Scientist: The target is the iron superoxide dismutase of Methanothermobacter marburgensis.

Target sequence: MEKKFYELPELPYPYDALEPYISEEQLRIHHEKHHQAYVDGANGVLRKLDDARENGEEVDIKAALKELSFHVGGYVLHLFFWGNMGPADECGGEPDGRLAEYIEKDFGSFQRFKKEFSQAAVSAEGSGWAVLTYCQRTDRLFIMQVEKHNVNVIPHFRILMVLDVWEHAYYIDYRNVRPDYVEAFWNIVNWKEVEKRFDDLF

Starting minibinder sequence: GRRYTFEEVAEYIREDYGKIYRRYKAAGDEEGIRNLVEDAFFYMDTYVRGARAPDLTEEELRELVEEAYRRLREVFGEDFDAFLARL

A model of the two together, with the target as the first chain:
Amino acid sequence: MEKKFYELPELPYPYDALEPYISEEQLRIHHEKHHQAYVDGANGVLRKLDDARENGEEVDIKAALKELSFHVGGYVLHLFFWGNMGPADECGGEPDGRLAEYIEKDFGSFQRFKKEFSQAAVSAEGSGWAVLTYCQRTDRLFIMQVEKHNVNVIPHFRILMVLDVWEHAYYIDYRNVRPDYVEAFWNIVNWKEVEKRFDDLF
Amino acid sequence: GRRYTFEEVAEYIREDYGKIYRRYKAAGDEEGIRNLVEDAFFYMDTYVRGARAPDLTEEELRELVEEAYRRLREVFGEDFDAFLARL
């Protein structure tokens, strides 16, 4: 089989679709510069590893695997991020169906869930993500607070919704006020996508 | 696509991150500065060690890393050195 590499996906909407909550400028830079950087970084490490294996050459494996984990983590989390947002006139509000039932079951209420998720996003030290996940073993929803792209990640938990809180995700629109960015996110959550991700697990 | 040249990456950092950095400095926003410098560093490091390294000798990579650090220091000054001390 031929080896495949990562590619920058097209966004599922135009660059101005998340206005006024995320500007066209902010979204374009985030996609074209930052997501592209993780694509190039991941592929660079993959090529380095492939070439070394084919030529019988040595690689600093510790460094390569740390880099790969970071770049691939960044790539994947941005894929989820684009998909779980959409225009405010179609998105935001609260989920329905199975996801809504599990949020009630596992957090007590949507408002409690929203509060905990927002606190995870705002309180992430430095660069990171707030992530809603599902644990199949316990049949429970979890909030995961990821540092960078690859620290505090719980193996095998299924990602349902992500919120990027790296500075570059919001500094054009919100400057130093991460809490305002996090509050704005709730207006553009694509709950239909998050519901689909969850329903597809059953 | 591939991308960006080193100068394009460095210029993006100087223009965009530099503008926000000066705003944070004026406001005395120490946490914002730390987060911004970290973000910029990983953007540059991803480019250098991921995108460019496969096409470079070890010597060329060392020289590019040194230049990357100089360019980051030009933008962030002592706040970059503080970041490095924490890294």

Colleague: Every structure and binding effect we discuss is predicted, and none is measured.

Scientist: What does Y24→M/T46→S do? In the binder's first helix, Y24 hydrogen-bonds to target E167 and the backbone of R175 and N176. In its second, T46 rests against target A37 and H71.

Colleague: The variant ranks about the same, so the start remains the current lead. M24 keeps only a contact with target N176, while S46 still meets A37 and hydrogen-bonds to H71. New hydrogen bonds from binder N35 may offset the loss of the tyrosine's.

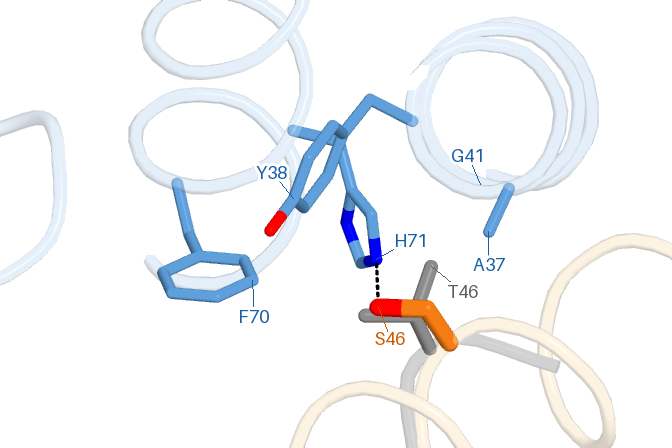
T46→S near target A37, F70 and H71, with the old side chain gray, the new one orange and target residues blue. Dashes in these pictures mark polar contacts in a single prediction; a bond that most other predictions lack is treated as absent in the text.

Scientist: And L36→N/T46→H? Both are in the second helix, with L36 against target E167 and Y171, and T46 against A37 and H71.

Colleague: Predicted affinity is far lower. N36 hydrogen-bonds to target E167 but leaves Y171, as do binder Y12 and Y17. H46 hydrogen-bonds to target H71 and also reaches Y38 and F70. Uncovering the Y171 ring may be costly, or histidine may be too bulky here.

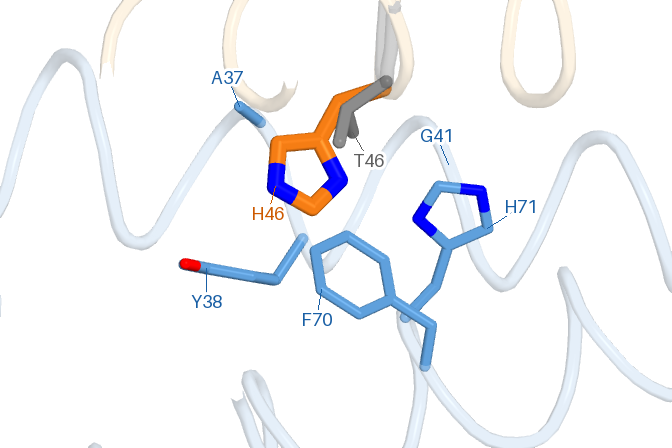
T46→H among target A37, Y38, F70 and H71.

Scientist: How about R23→E/Y43→L? R23, in the first helix, lies against the similarly charged target R175. Y43, in the second, covers target K33, H34 and A37.

Colleague: The ranking hardly moves. E23 forms a salt bridge with target R175, but L43 retains only H34, and binder E38 loses its bridge to target K148. The gains and losses may cancel.

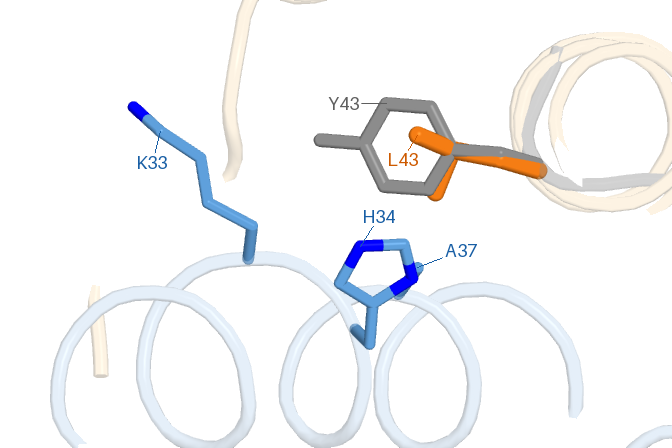
Y43→L beside target K33, H34 and A37.

Scientist: What happens with T46→N/P54→Y? T46 faces target A37 and H71, and the loop residue P54 meets target G44.

Colleague: It ranks worse. N46 adds target Y38 and a hydrogen bond to H71, while Y54 lies against R47 and K48 instead of G44. Binder Y24 loses its hydrogen bonds to the target backbone, so one or both changes may shift how the binder sits.

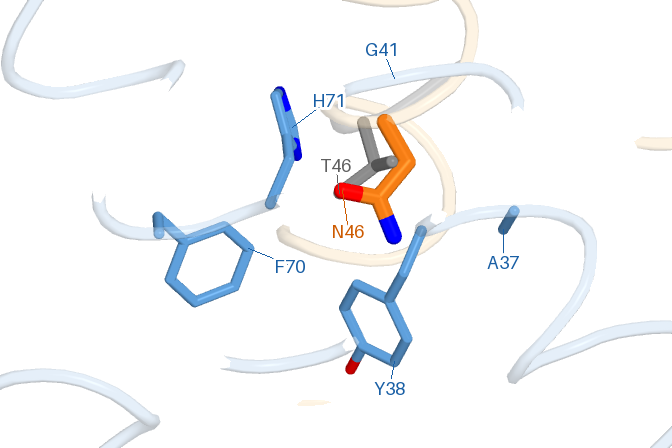
T46→N near target A37, Y38 and H71.

Scientist: What about I20→V/G32→A? I20, in the first helix, contacts target Y171 and R175. G32, in the second, only grazes target E167.

Colleague: This pair is expected to enhance affinity, and both changes enter the current lead. V20 keeps target Y171, and A32 just brushes E167 and N176. The contacts don't explain the gain. Alanine favors a helix more than glycine does and may steady the binder, but neither change appears alone.

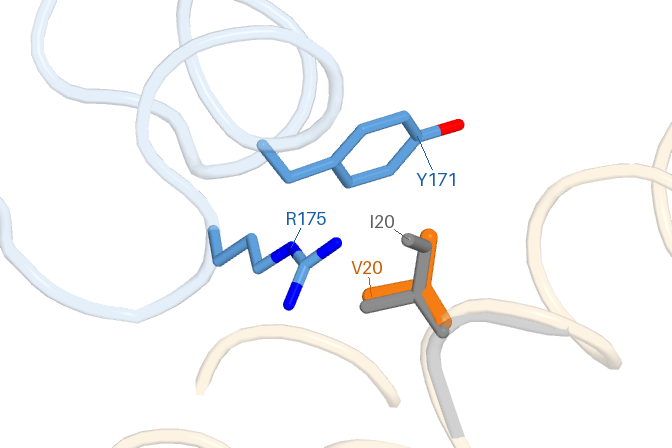
I20→V beside target Y171 and R175.

Scientist: From that lead, what does Y17→F/V20→I give? In the first helix, Y17 touches target H34 and Y171, and V20 also meets Y171.

Colleague: Predicted affinity is essentially unchanged. F17 keeps both partners, suggesting the ring matters more than the hydroxyl, and I20 regains target R175. Restoring isoleucine without an evident cost hints that A32 matters in the earlier gain, though F17 clouds the comparison.

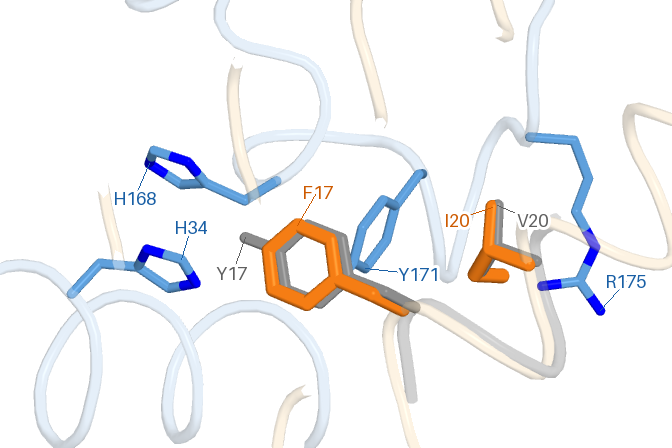
Y17→F/V20→I with target H34, H168, Y171 and R175.

Scientist: And R3→Y/R23→E? R3, in the opening loop, touches target Q36 and makes a backbone hydrogen bond to D40. R23 still faces target R175.

Colleague: That comes out level with the current lead. Y3 rests on target D40 and hydrogen-bonds to R47, and E23 again bridges to R175. The charge pairing looks favorable, but exposed salt bridges compete with water, which may limit its value.

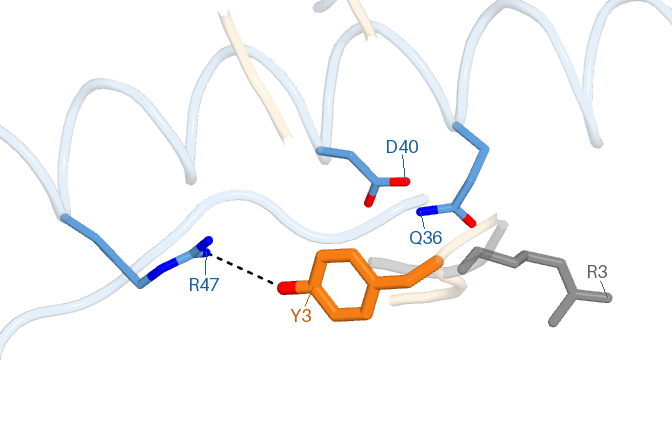
R3→Y near target Q36, D40 and R47.

Scientist: How does G1→R/V20→F fare? The binder's G1 skims target D40 and R47, and V20 sits against target Y171.

Colleague: It is expected neither to help nor to hurt. R1 finds no lasting partner, while F20 spreads across target Y171, I172 and R175. Position 20 seems to accept hydrophobic side chains of several sizes, with no clear reward for extra bulk.

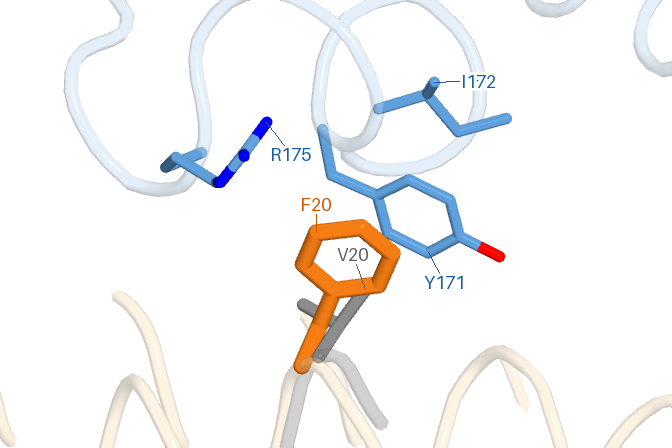
V20→F beside target Y171, I172 and R175.

Scientist: What of L36→R/A51→N? In the second helix, L36 leans on target Y171 and A51 on target D40.

Colleague: Predicted affinity is lower. R36 keeps target Y171 and adds a salt bridge to E167, and N51 stays by D40, but binder Y4 loses its hold on target E32 and K33. Burying a charge in place of leucine may cost more than the bridge returns, although N51 could also contribute.

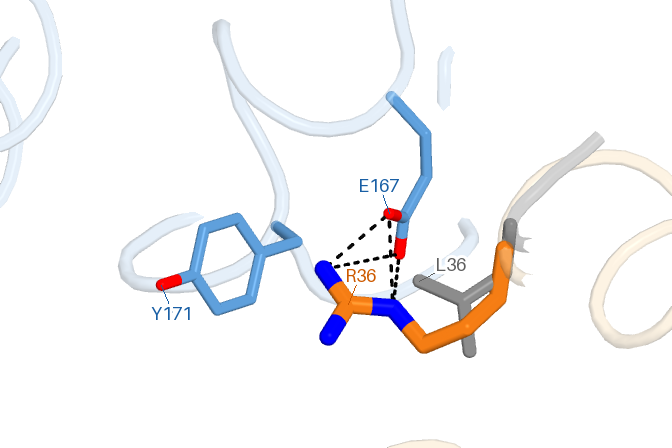
L36→R with target E167 and Y171.

Scientist: And Y24→E/E38→L? Y24 hydrogen-bonds to target E167 and the R175 backbone. E38, in the second helix, hydrogen-bonds to target S127 and forms a salt bridge with K148.

Colleague: This one ranks far worse. E24 puts a negative charge near target E167, while L38 touches W166 and gives up the bonds to S127 and K148. Since the variant with uncharged M24 holds its rank, repulsion, the loss of E38's polar contacts, or both seem likelier causes than losing the ring.

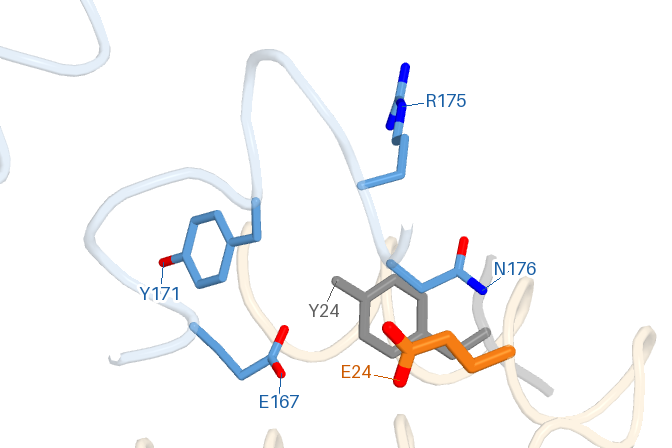
Y24→E near target E167, R175 and N176.

Scientist: What does R23→E/A32→R do? R23 adjoins target R175, and A32 has only glancing contact with target E167 and N176.

Colleague: There is no real change in rank. E23 pairs with target R175 and R32 with E167, but R32 also approaches the positive target R178, and binder E38 loses its bridge to target K148. With mixed charges on this patch, attraction and repulsion may balance.

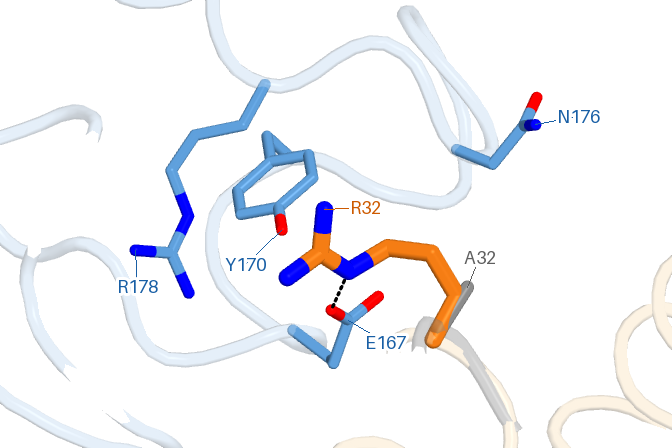
A32→R among target E167, N176 and R178.

Scientist: How about Y4→E/Y47→M? In the opening loop, Y4 hydrogen-bonds to the backbone of target E32 and lies along K33 and Q36. Y47, in the second helix, has no consistent target partner.

Colleague: These changes are expected to reduce affinity sharply. E4 makes no stable contact, while M47 reaches target A37. The Y4 ring and hydroxyl probably hold the loop against the target helix, though replacing Y47 might also disturb the binder's own fold.

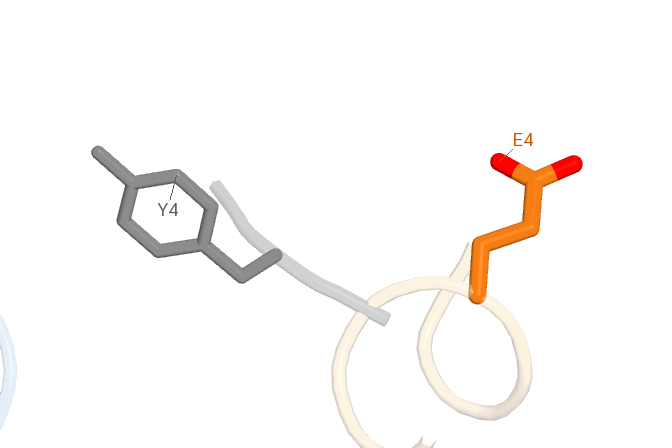
Y4→E with the old binder laid onto the new pose and no target residue close enough to draw.

Scientist: And Y12→Q/A51→Y? Y12, in the first helix, nestles against target I29, K33 and H34 and hydrogen-bonds to H34. A51 touches target D40.

Colleague: The pair is expected to hurt. Q12 hydrogen-bonds to target K33 but loses I29 and H34, and Y51 gains no partner beyond D40. Glutamine probably cannot replace the broad face of a ring, though the bulk at position 51 may share the blame.

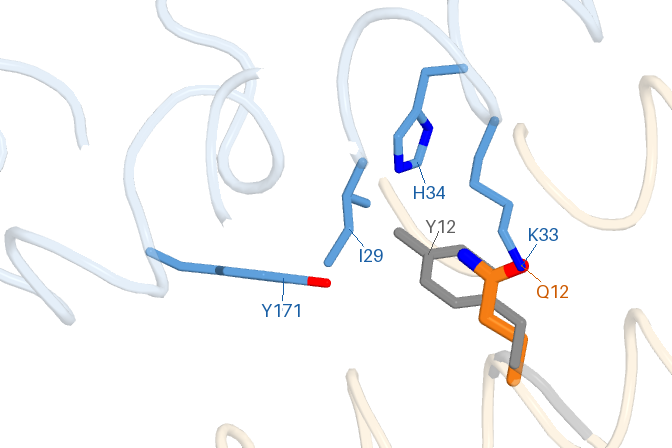
Y12→Q near target I29, K33 and H34.

Scientist: What about R23→E/E58→D? R23 sits by the positive target R175, while E58, in the third helix, has no regular contact with the target.

Colleague: Predicted affinity is higher, and both changes join the current lead. E23 forms a salt bridge with target R175, which binder V20 now touches too, and D58 stays off the interface. Turning repulsion into attraction plausibly helps. Yet the three earlier variants containing R23→E rank level, so it cannot take the credit alone.

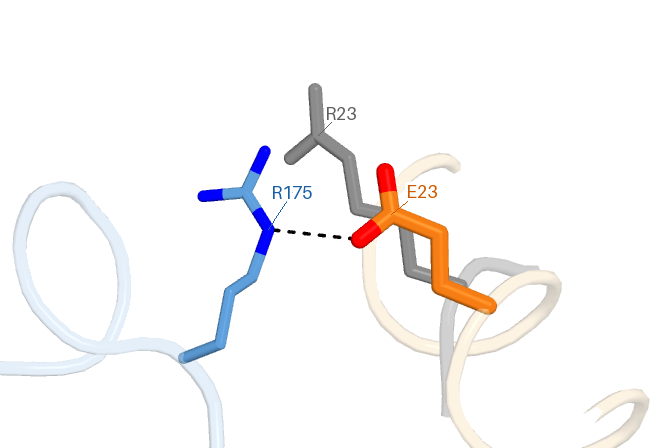
R23→E beside target R175.

Scientist: On that lead, what does R3→K/D55→Y do? Both are loop residues, and neither now holds a contact with the target.

Colleague: It ranks much the same. K3 and Y55 find no lasting partners either, which may be why the changes matter so little.

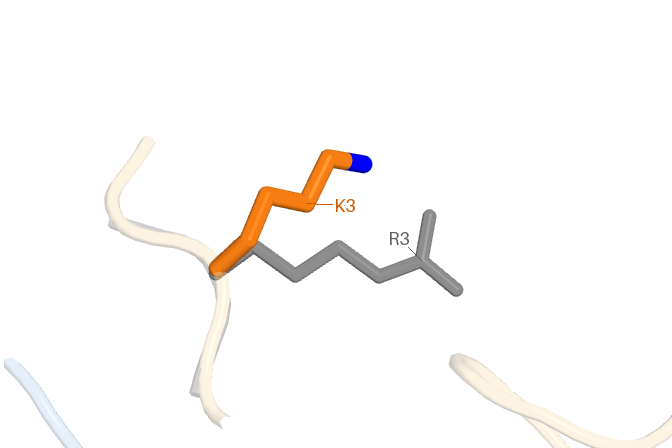
R3→K, with no target residue near enough to draw.

Scientist: And Y12→H/F42→W? Y12 touches target I29 and K33 and hydrogen-bonds to H34. F42, in the second helix, lies among target F70, K148 and W166.

Colleague: That ranks worse than the current lead. H12 keeps only target K33, whereas W42 retains all the phenylalanine's partners. The shorter reach at position 12 is a plausible cause, but tryptophan may also crowd its neighbors, since binder E38 loses its hydrogen bond to the backbone of target S127.

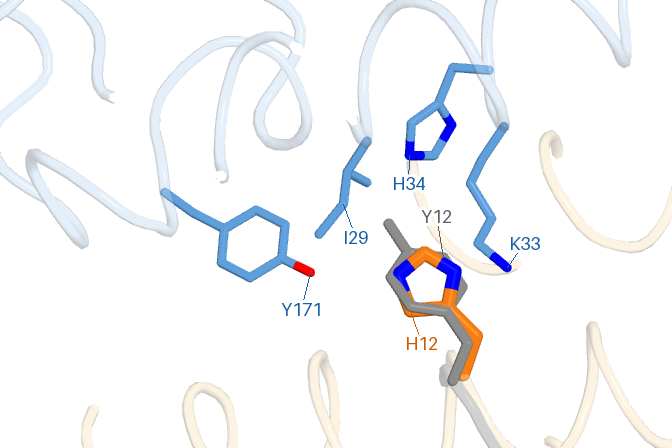
Y12→H with target I29, K33 and H34.

Scientist: How does E23→D/Y43→H compare? E23 bridges to target R175, and Y43 spans target K33, H34 and A37.

Colleague: Predicted affinity stays about where it is. D23 preserves the salt bridge, while H43 touches only target H34, like the earlier leucine. Either acid seems to serve at position 23, and the wider reach of Y43 appears dispensable.

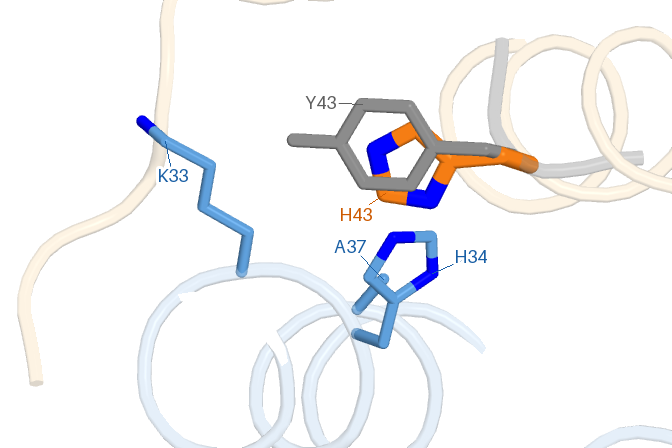
Y43→H beside target K33, H34 and A37.

Scientist: What about Y12→D/D16→L? Y12 engages target I29, K33 and H34. D16, a helical turn along, sits near the similarly charged target E25.

Colleague: Together they are expected to reduce affinity. D12 forms a salt bridge with target K33 but loses I29 and H34. L16 removes the repulsion and reaches target Y171. Those gains apparently cannot make up for the tyrosine, which fits the glutamine and histidine variants, though each carries a second change.

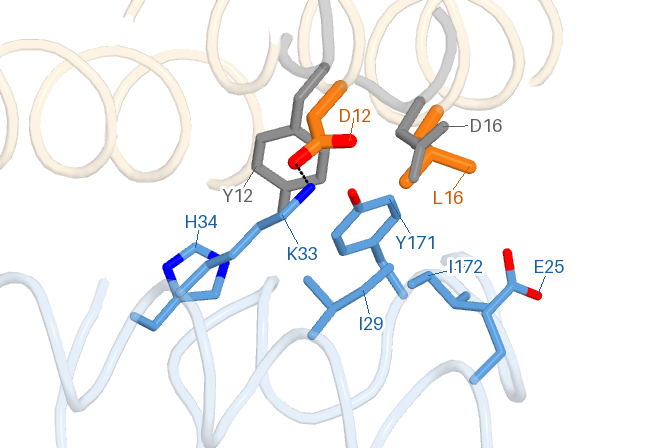
Y12→D/D16→L near target E25, I29, K33, H34 and Y171.

Scientist: And R2→P/R3→K? In the opening loop, R2 only brushes target Q36, and R3 has no settled partner.

Colleague: It ranks slightly better and becomes the current lead. P2 rests on target D40, while K3 meets Q36 and makes a backbone hydrogen bond to D40. Proline may stiffen the loop in a useful shape. R3→K brings no gain alongside D55→Y, which points toward the proline or the combination.

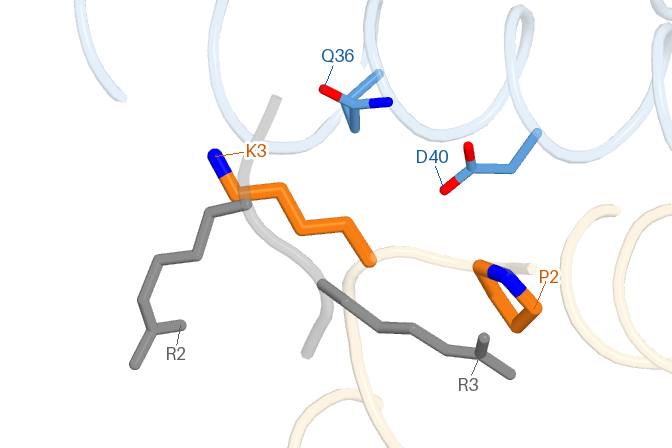
R2→P/R3→K beside target Q36 and D40.

Scientist: Which design is best overall?

Colleague: That one, carrying R2→P/R3→K/I20→V/R23→E/G32→A/E58→D. It ranks far better than the start, and its interface is predicted with confidence.

Final sequence: GPKYTFEEVAEYIREDYGKVYREYKAAGDEEAIRNLVEDAFFYMDTYVRGARAPDLTDEELRELVEEAYRRLREVFGEDFDAFLARL

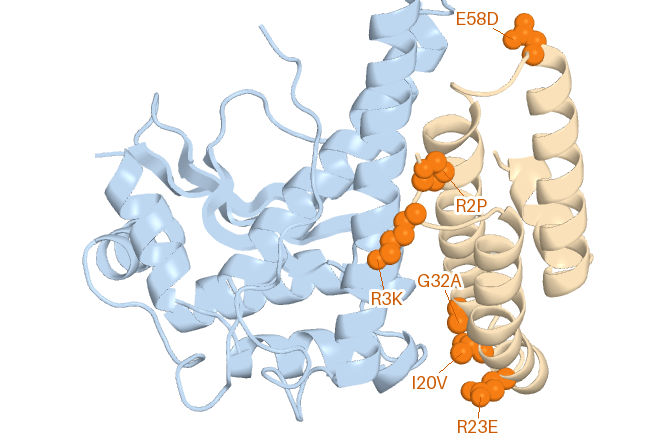
The whole final complex, with the target pale blue, the binder pale orange and side chains that differ from the start as orange spheres.

Scientist: So what does this target want from a binder?

Colleague: Since the changes come in pairs, preferences at single positions are inferences. The predictions favor tyrosines at binder positions 4 and 12, offering both a ring and a hydrogen bond to the target helix around I29 to H34. They also favor hydrophobic cover for target Y171, from a ring at binder position 17, a nonpolar side chain at 20 and leucine at 36.

In the binder's second helix, E38 suits target S127 and K148, and F42 fits against F70 and W166. Binder D39 hydrogen-bonds to target E167 and H168, though no variant probes it. A small side chain looks safest at binder position 46. The improving pairs bring alanine at 32, an acid at 23 opposite target R175 and, for a slight gain, proline and lysine at 2 and 3.

The predictions disfavor variants that replace Y4 or Y12 with smaller polar or acidic residues, put a polar or charged residue at 36, or combine an acid at 24, beside target E167, with the loss of binder E38. A new salt bridge or hydrogen bond does not appear to repay the loss of a well-placed ring or leucine.